Talking through a nanobody interface on a family I36 peptidase inhibitor

Start with a tryptophan. It sits in a strand near the end of the target's chain, broad, flat and greasy, and a binder that settles here has to do something with it. Around it lie a phenylalanine, a few small residues, and a loop rich in glycine that also carries a cysteine and a leucine. The target is a peptidase inhibitor of family I36 from Actinomycetes, and the sequence shown may be one domain of it.

Target sequence: MTSRLRSALLAVGMSVTAALTPAGVAHADRASTAGAIGSCPSGYLCLYTGTDFAGDQFTVTSLVPNGTCVSLVDHGWGDRAHSAVNTHNSGAAMFMNDGCLGGPYQVPANSSLASFGGFTPRSVWVPRAW

The binder is a nanobody, a single antibody domain of 122 residues that reaches its target mostly through three loops, CDR1, CDR2 and CDR3. Residues are numbered straight along each chain, not by an antibody scheme.

Starting binder sequence: QVQLVESGGGLVQAGGSLRLSCAASGRTSSIIMIGWFRQAPGKERDIVAAITWSDGKTYYADSVKGRFTISRDNAKNTVYLQMNSLKPEDTAVYYCNAPEYDPSLGPIPASWGQGTQVTVSS

Backbone model:
């Protein structure tokens, strides 16, 4: 019986391309490395391309107090996410249509969703970071 | 908390135009986005268009793109749907809707109003 220890990827060459968000309403960022809930900054919604928080990460929060809708399509993230972490003290939501249209698929406060089933979002609503 | 009332529907010939209104009242300072939806007899309610409050960004279903325009008047707390080049398949009850907001859950489904009937004759 061979037990392979997971290789710790000690030489993670991270090319973090910070996407410039439009001023005033939201901060969004992309990372090419993910896979742990702890990699989600406090006060953010984090989306992952794989289930179980694996794959590439997209992080987003609102800069305005009432929260805001963020188009995943405009950030090249439409229909890509399959798991999520919400580190806000308030709920966030995902939507199958761009523009936060239709019924919400909720990501409750301080929670995570390891899988969405067959759902893939095209937009999100996020509360303020603080 | 926010009350939304649709108006402006009616009977129009194909190729004609109508302007629908969605008047908001109550806690209108909490509006994040408003969407227009429609439901034809025997069909599911479909998205038509939406507008976000923070930056005025607009979204359209493919079937109405180029013919319909959503806009807002913040002073009147009203969202409009300008419908041009109307077709018989645009016949439906039109609803405006915005998510209700729960402090813990965020956006939650809101109740639907009575809507406004649009009928496009050939």
């Amino acid at each position: 019986m061979t037990s392979r220890l997971r290789s710790a990827l000690l030489a993670v060459g991270m090319s973090v391309t910070a996407a410039l968000t439009p001023a005033g309403v939201a901060h969004a960022d992309r990372a090419s490395t993910a896979g742990a809930i702890g990699s989600c900054p406090s006060g953010y919604l984090c989306l992952y391309t794989g289930t179980d928080f694996a794959g590439d990460q997209f992080t987003v929060t609102s800069l305005v107090p009432n929260g805001t809708c963020v188009s995943l399509v405009d950030h090249g993230w439409g229909d890509r996410a399959h798991s999520a972490v919400n580190t806000h003290n308030s709920g966030a939501a995902m939507f199958m249509n761009d523009g936060c249209l239709g019924g919400p698929y909720q990501v409750p406060a301080n929670s995570s969703l390891a899988s969405f089933g067959g759902f893939t979002p095209r937009s999100v609503w996020v509360p303020r970071a603080w | 908390q926010v009350q939304l009332v649709e108006s402006g529907g009616g009977l129009v010939q194909a190729g004609g135009s109508l302007r629908l209104s969605c008047a908001a009242s109550g806690r209108t300072s909490s509006i994040i986005m408003i969407g227009w939806f429609r439901q034809a007899p025997g069909k599911e309610r479909d998205i038509v268009a939406a507008i976000t409050w923070s930056d005025g960004k607009t979204y359209y279903a493919d079937s109405v793109k180029g013919r319909f325009t959503i806009s807002r008047d913040n002073a009147k707390n009203t969202v409009y749907l300008q419908m041009n080049s109307l077709k018989p398949e645009d016949t439906a009850v039109y609803y405006c809707n915005a998510p209700e907001y729960d402090p813990s859950l965020g956006p939650i489904p809101a109740s639907w109003g009575q809507g406004t009937q649009v009928t496009v004759s050939s």

Structures and outcomes alike are computed, not measured: these are predictions of binding, drawn from a model's own view of the interface. Whether any of these designs binds in reality is unknown.

In the starting model, the binder's Ile32, Tyr101 and Pro107 all rest against the target's Trp125, the tryptophan we began with. Met33 and Ala50 cover the target's Cys100 and Leu101. Each variant is made from the best design so far, which I'll call the parent.

The first variant carries three edits: phenylalanine in place of Gly35 in CDR1, and in CDR3 tryptophan in place of Tyr101 and proline in place of Ser104. In the parent, Gly35 only grazes the target's Leu101, Tyr101 lies against Trp125, and Ser104 shares a backbone-to-backbone hydrogen bond with the target's Gly91. After these edits, the binder is predicted to hold on to the target far more loosely than the parent does. The model can't place the new residues reliably, so there are no contacts to explain the drop, and nothing says which edit matters most.

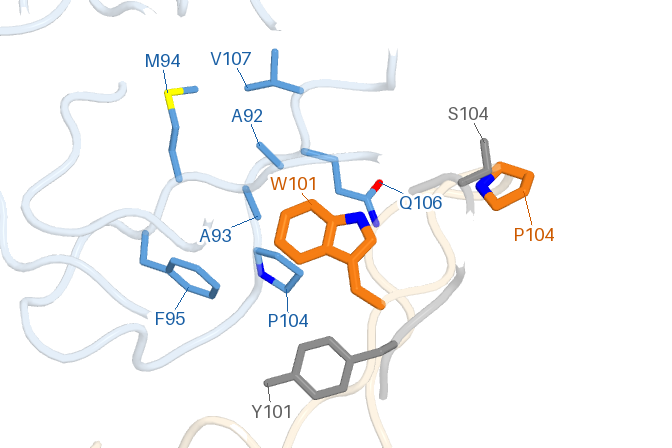
Tryptophan in place of Tyr101 and proline in place of Ser104, laid onto the earlier design's pose, with old side chains in gray, new ones in orange, and the target's Ala92, Ala93, Met94, Phe95, Pro104, Gln106 and Val107 in blue. Each close-up shows one of several predicted models, with close polar atoms joined by dashes; the text counts only contacts that most of the models share.

The parent is still the starting design. Next come tyrosine in place of Met33 in CDR1 and tyrosine in place of Pro99 in CDR3. Met33 covers the target's Cys100, while Pro99 has no lasting contact with the target. With both tyrosines in place, the binder plausibly binds the target worse, by the model's prediction. Neither tyrosine is placed with confidence, so the reason stays open, and the two effects can't be separated.

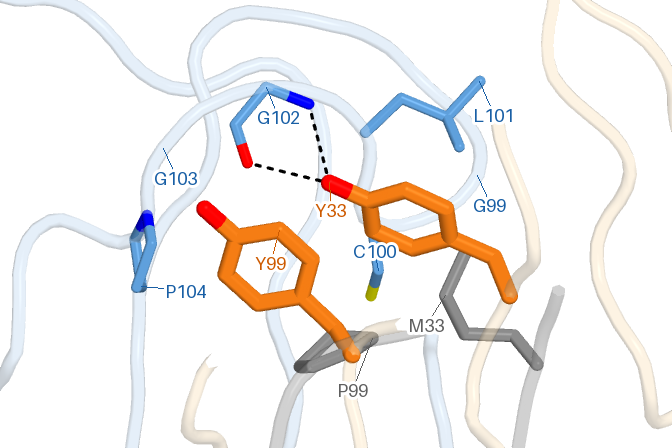
Tyrosine in place of Met33 and of Pro99, near the target's Gly99, Cys100, Leu101, Gly102, Gly103 and Pro104.

From the same parent, another variant has tyrosine in place of Met33 again, now with two CDR3 edits: threonine in place of Ser104 and arginine in place of Leu105. Leu105 brushes lightly past the target's Gly91, Ala92 and Gln106. In summary, the predicted result for this trio is an improvement, and all three edits carry forward. The whole pose shifts. Tyr33 now covers Cys100 and Leu101, and its side chain hydrogen-bonds to the backbone of Gly102. Thr104 keeps the backbone bond to Gly91, and Arg105 still makes only light contact. The binder's Lys57 gives up its salt bridge with the target's Asp74, while Tyr59 gains contact with Leu101. Tyrosine offers both a ring and a polar group, which may help at position 33, but the edits came together, so none gets sole credit.

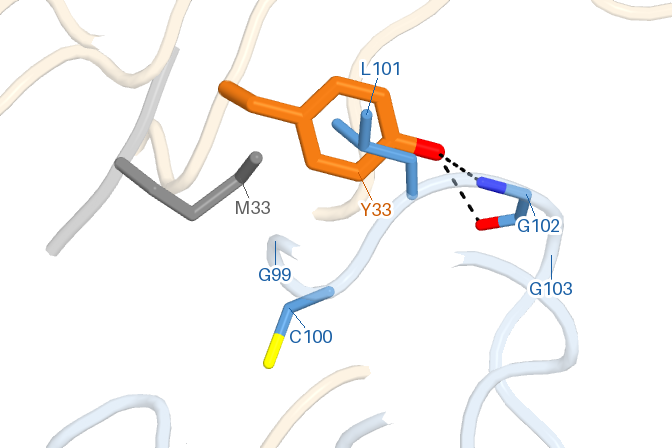
Tyrosine in place of Met33, with the target's Gly99, Cys100, Leu101, Gly102 and Gly103.

On this new parent, aspartate goes in place of Gly106 in CDR3, where the glycine lightly touches the target's Gly91. After the edit, the binder is expected to hold on far more loosely than the parent does. The model has no trustworthy position for the aspartate. A likely reason is bulk, since glycine has no side chain and aspartate brings one.

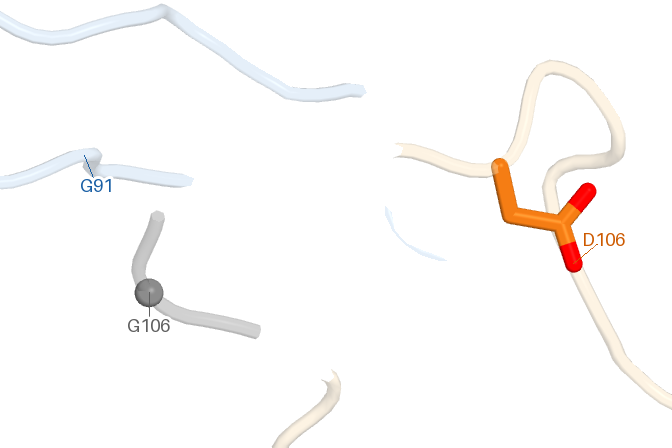
Aspartate in place of Gly106, laid onto the earlier design's pose, beside the target's Gly91.

One residue along is Pro107, and here arginine takes its place. The proline nestles among the target's Ala93, Phe95 and Trp125, and its backbone hydrogen-bonds to Gln106. With arginine there, the binder plausibly binds the target far worse, again as a prediction. No reliable pose comes back. My inference is that a long, charged side chain suits these mostly nonpolar neighbors poorly.

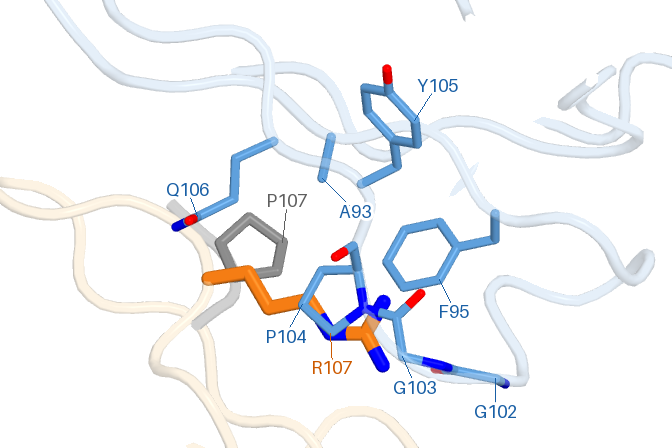
Arginine in place of Pro107, laid onto the earlier design's pose, with the target's Ala93, Phe95, Gly102, Gly103, Pro104, Tyr105 and Gln106.

Back to CDR1, with histidine in place of Tyr33. The tyrosine covers Cys100 and Leu101 and hydrogen-bonds to the backbone of Gly102. Summing up histidine at 33: a predicted setback. The histidine still touches Cys100 and Leu101, but its hydrogen bond now goes to the backbone of Cys100. The salt bridge between the binder's Lys57 and the target's Asp74 even returns, without rescuing the variant. Histidine's smaller, more polar ring may simply cover this surface less well.

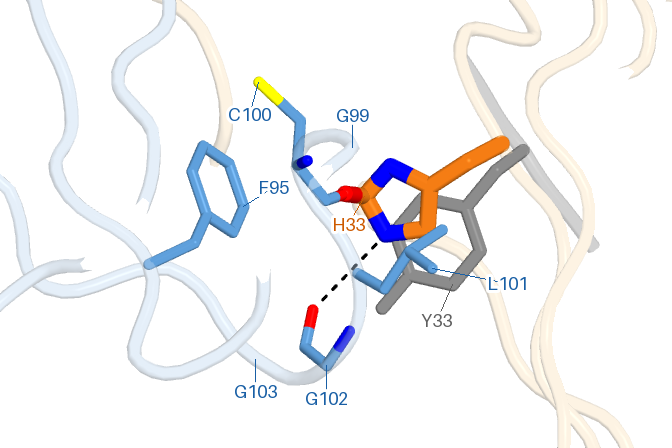
Histidine in place of Tyr33, with the target's Phe95, Gly99, Cys100, Leu101, Gly102 and Gly103.

Position 106 comes up again, this time with proline in place of Gly106, the same residue that grazes Gly91. After this edit, the binder is predicted to hold on to the target far more loosely than the parent does. Again the model is unsure where the new residue goes. Proline has no charge, so charge alone can't explain both results here; added bulk fits both.

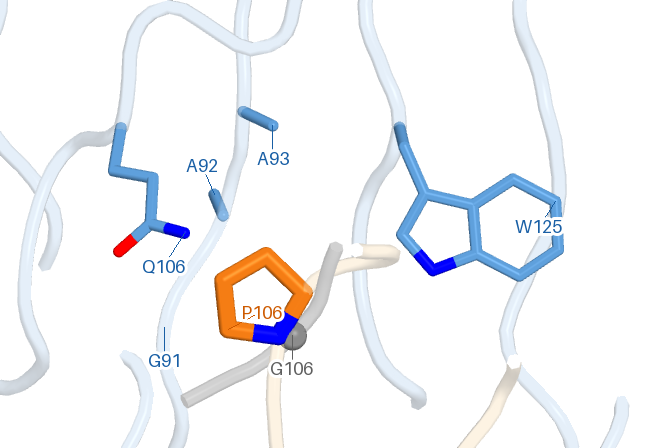
Proline in place of Gly106, with the target's Gly91, Ala92, Ala93, Gln106 and Trp125.

Now CDR2, with tyrosine in place of Thr52. In this parent, the threonine makes only slight contact with the target's Gly99. With tyrosine there, the binder plausibly binds the target better, in the model's estimate, and the edit carries forward. Tyr52 lies against Gly99 and Leu101, and its side chain hydrogen-bonds to the backbone of Gly99. The larger aromatic side chain probably covers more of the loop, and since this edit is alone, the predicted gain belongs to it.

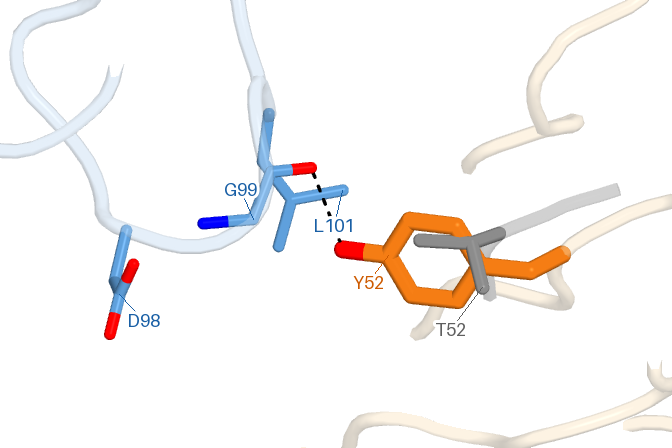
Tyrosine in place of Thr52, with the target's Asp98, Gly99 and Leu101.

The next variant makes three CDR3 edits: proline in place of Thr104, valine in place of Ile108, and glutamate in place of Pro109. Thr104 holds the backbone bond to Gly91, Ile108 skims Pro104 and Gln106, and Pro109 sits against the target's Pro104. In summary, a large setback is predicted for the trio. Pro104 in the binder keeps the bond to Gly91, and Val108 touches what Ile108 did. Glu109, though, has only faint contact with the target's Pro104. The binder's Pro99 also loses that residue, and its Pro103 loses a backbone hydrogen bond to Ser90. A charged glutamate may suit a proline neighbor poorly, but the edits can't be told apart.

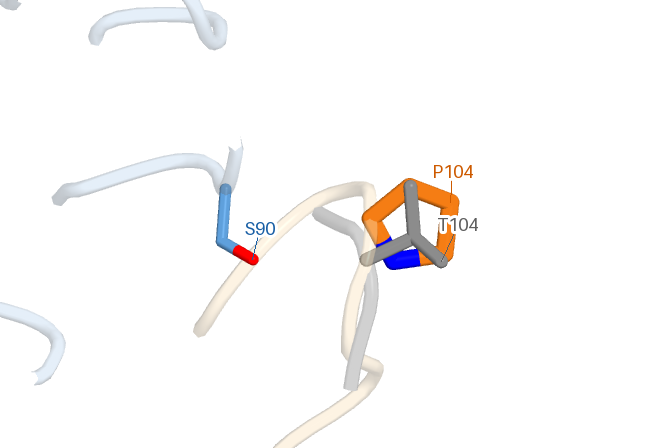
Proline in place of Thr104, near the target's Ser90.

Two more CDR3 edits follow together: arginine in place of Tyr101 and tyrosine in place of Pro107. Tyr101 lies on Trp125, with its side chain hydrogen-bonded to the backbone of Asn66. Pro107 touches Ala93, Phe95, Pro104 and Trp125, and its backbone bonds to Gln106. After both edits, the binder is expected to hold on far more loosely than the parent does. Neither new residue gets a dependable position. Arginine swaps an aromatic ring for charge beside Trp125, a plausible part of the loss, though the pair can't be split.

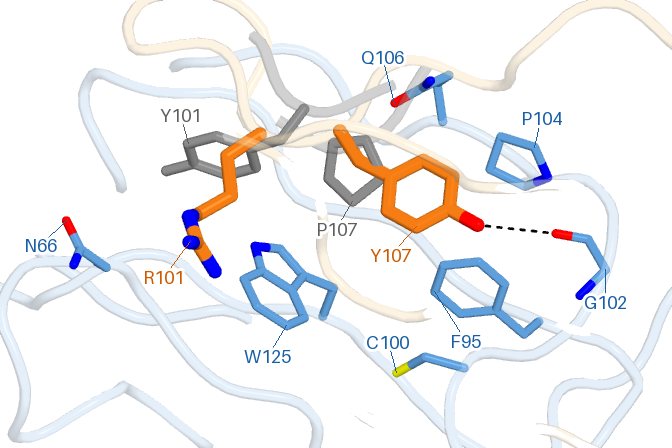
Tyrosine in place of Pro107 and arginine in place of Tyr101, with the target's Asn66, Phe95, Cys100, Gly102, Pro104, Gln106 and Trp125.

Tyrosine in place of Pro99 now returns as a lone edit. In this parent, Pro99 rests on the target's Pro104. With tyrosine in place, the binder plausibly binds the target worse, the model predicts. Tyr99 does find contacts: it touches Gly102, and its side chain hydrogen-bonds to the backbone of Gly102 and Gly103. The binder's Tyr59 also gains Gly99. But the neighboring Pro107 lets go of Ala93, Pro104 and its backbone bond to Gln106. The likely lesson is that the bulkier residue costs more than it brings.

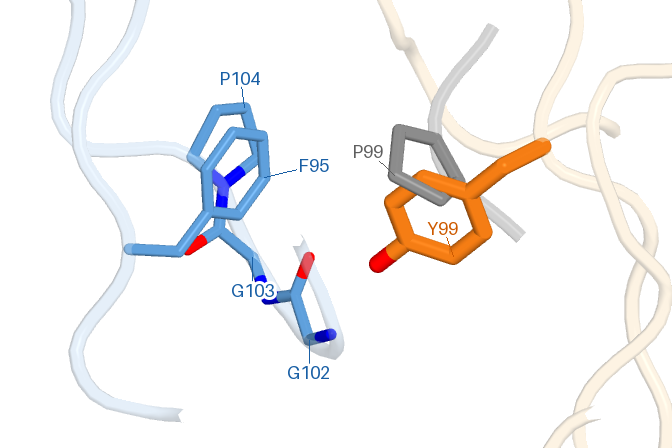
Tyrosine in place of Pro99, with the target's Phe95, Gly102, Gly103 and Pro104.

In CDR1, phenylalanine goes in place of Ile32, which only skims Trp125 in this parent. In summary, phenylalanine at 32 is a predicted improvement, and it carries forward. Phe32 reaches Phe95, Cys100 and Trp125 together, though the binder's Pro103 loses its backbone bond to Ser90. An aromatic ring among nonpolar and aromatic neighbors is a reasonable explanation.

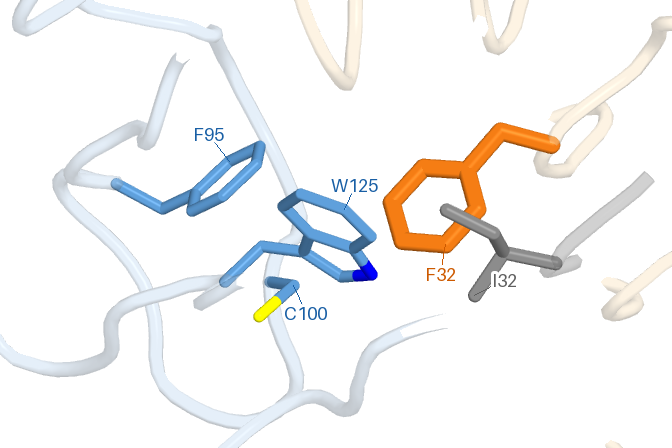
Phenylalanine in place of Ile32, with the target's Phe95, Cys100 and Trp125.

Two CDR3 edits come next: arginine in place of Thr104 and threonine in place of Ile108. Thr104 holds the backbone bond to Gly91, and Ile108 has slight contact with Pro104 and Gln106. After these edits, the binder is predicted to hold on to the target more tightly than the parent does, and both carry forward. The listed contacts don't explain why. Arg104 keeps the same backbone bond, Thr108 touches the same residues as lightly, and Pro107 actually loses Ala93.

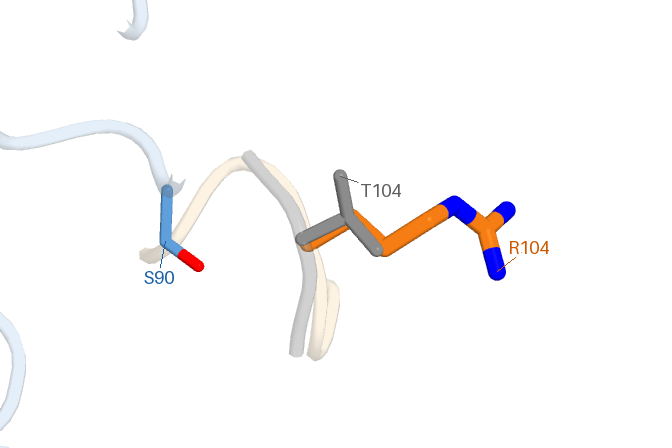
Arginine in place of Thr104, near the target's Ser90.

The next variant puts isoleucine in place of Phe32, which touches Phe95, Cys100 and Trp125. With isoleucine there, the binder plausibly binds the target worse, as predicted. Ile32 keeps Trp125 but loses the other two. Pro103 regains its bond to Ser90 and Pro107 regains Ala93, while Ile47 loses Asn97 and Pro109 loses Gln106. Less nonpolar reach at position 32 is the likely cause.

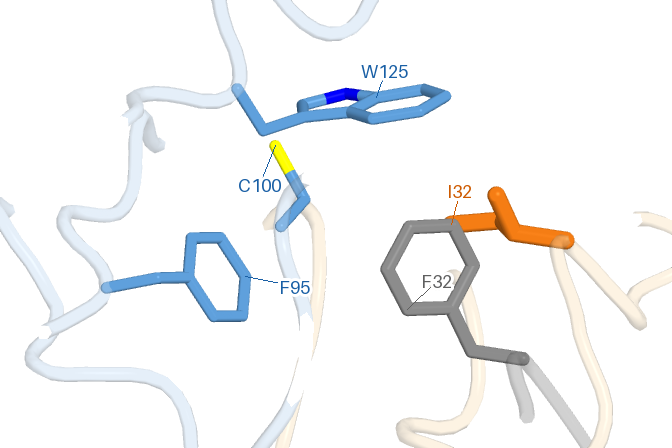
Isoleucine in place of Phe32, with the target's Phe95, Cys100 and Trp125.

Another variant pairs methionine in place of Ile34 in CDR1 with tyrosine in place of Pro99. Ile34 has no steady contact with the target, and Pro99 rests on Pro104. In summary, a large setback is predicted. The model can't settle either new residue, so the contacts offer no explanation, and methionine's share is unknown.

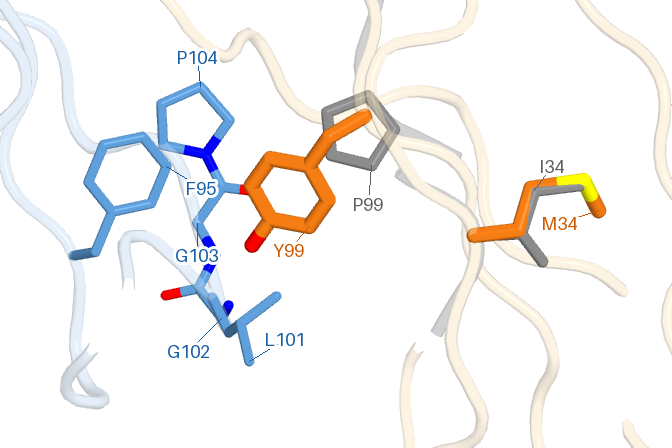
Tyrosine in place of Pro99 and methionine in place of Ile34, laid onto the earlier design's pose, with the target's Phe95, Leu101, Gly102, Gly103 and Pro104.

That is the last variant. The best design is the parent that carries Phe32, Tyr33, Tyr52, Arg104, Arg105 and Thr108, and it is predicted to bind far better than the starting design.

Final binder sequence: QVQLVESGGGLVQAGGSLRLSCAASGRTSSIFYIGWFRQAPGKERDIVAAIYWSDGKTYYADSVKGRFTISRDNAKNTVYLQMNSLKPEDTAVYYCNAPEYDPRRGPTPASWGQGTQVTVSS

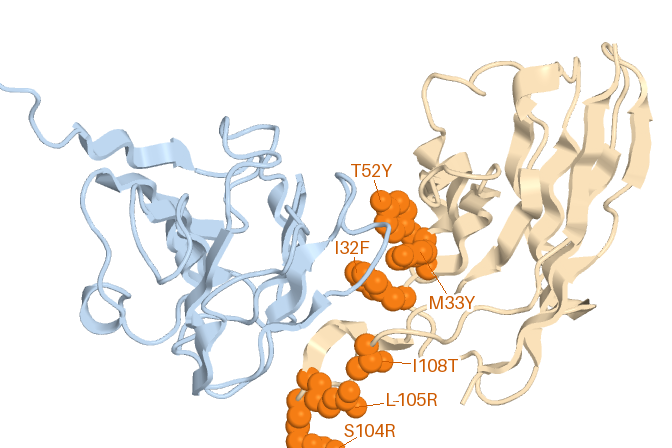
The whole final complex, with the target in pale blue, the binder in pale orange, and the side chains that differ from the start as orange spheres.

So what does this target want from a binder? Around Trp125 and Phe95, the predictions favor nonpolar and aromatic side chains. Phenylalanine beats isoleucine at position 32, tested alone in both directions. Tyr101 and Pro107 also belong to this patch. Arginine alone at 107 is predicted to be far worse; the replacements at 101 came only in company, so keeping that tyrosine is sensible but less firmly supported.

Over the loop from Gly99 to Gly102, the predictions favor tyrosines that cover the surface and hydrogen-bond to its backbone. Tyrosine at 52 earns its place alone. At 33, tyrosine beats histidine directly, but its advantage over methionine was never isolated.

In CDR3, keep Gly106, since both replacements alone are predicted to be far worse, and keep Pro99, since tyrosine there loses on its own. Be wary of proline at 104: it appears in two much weaker variants, though never alone. Arginine is acceptable at 104 and 105, in combinations that improved, so charge seems tolerable there, but the predictions advise against it at 107, among the greasy neighbors of that tryptophan.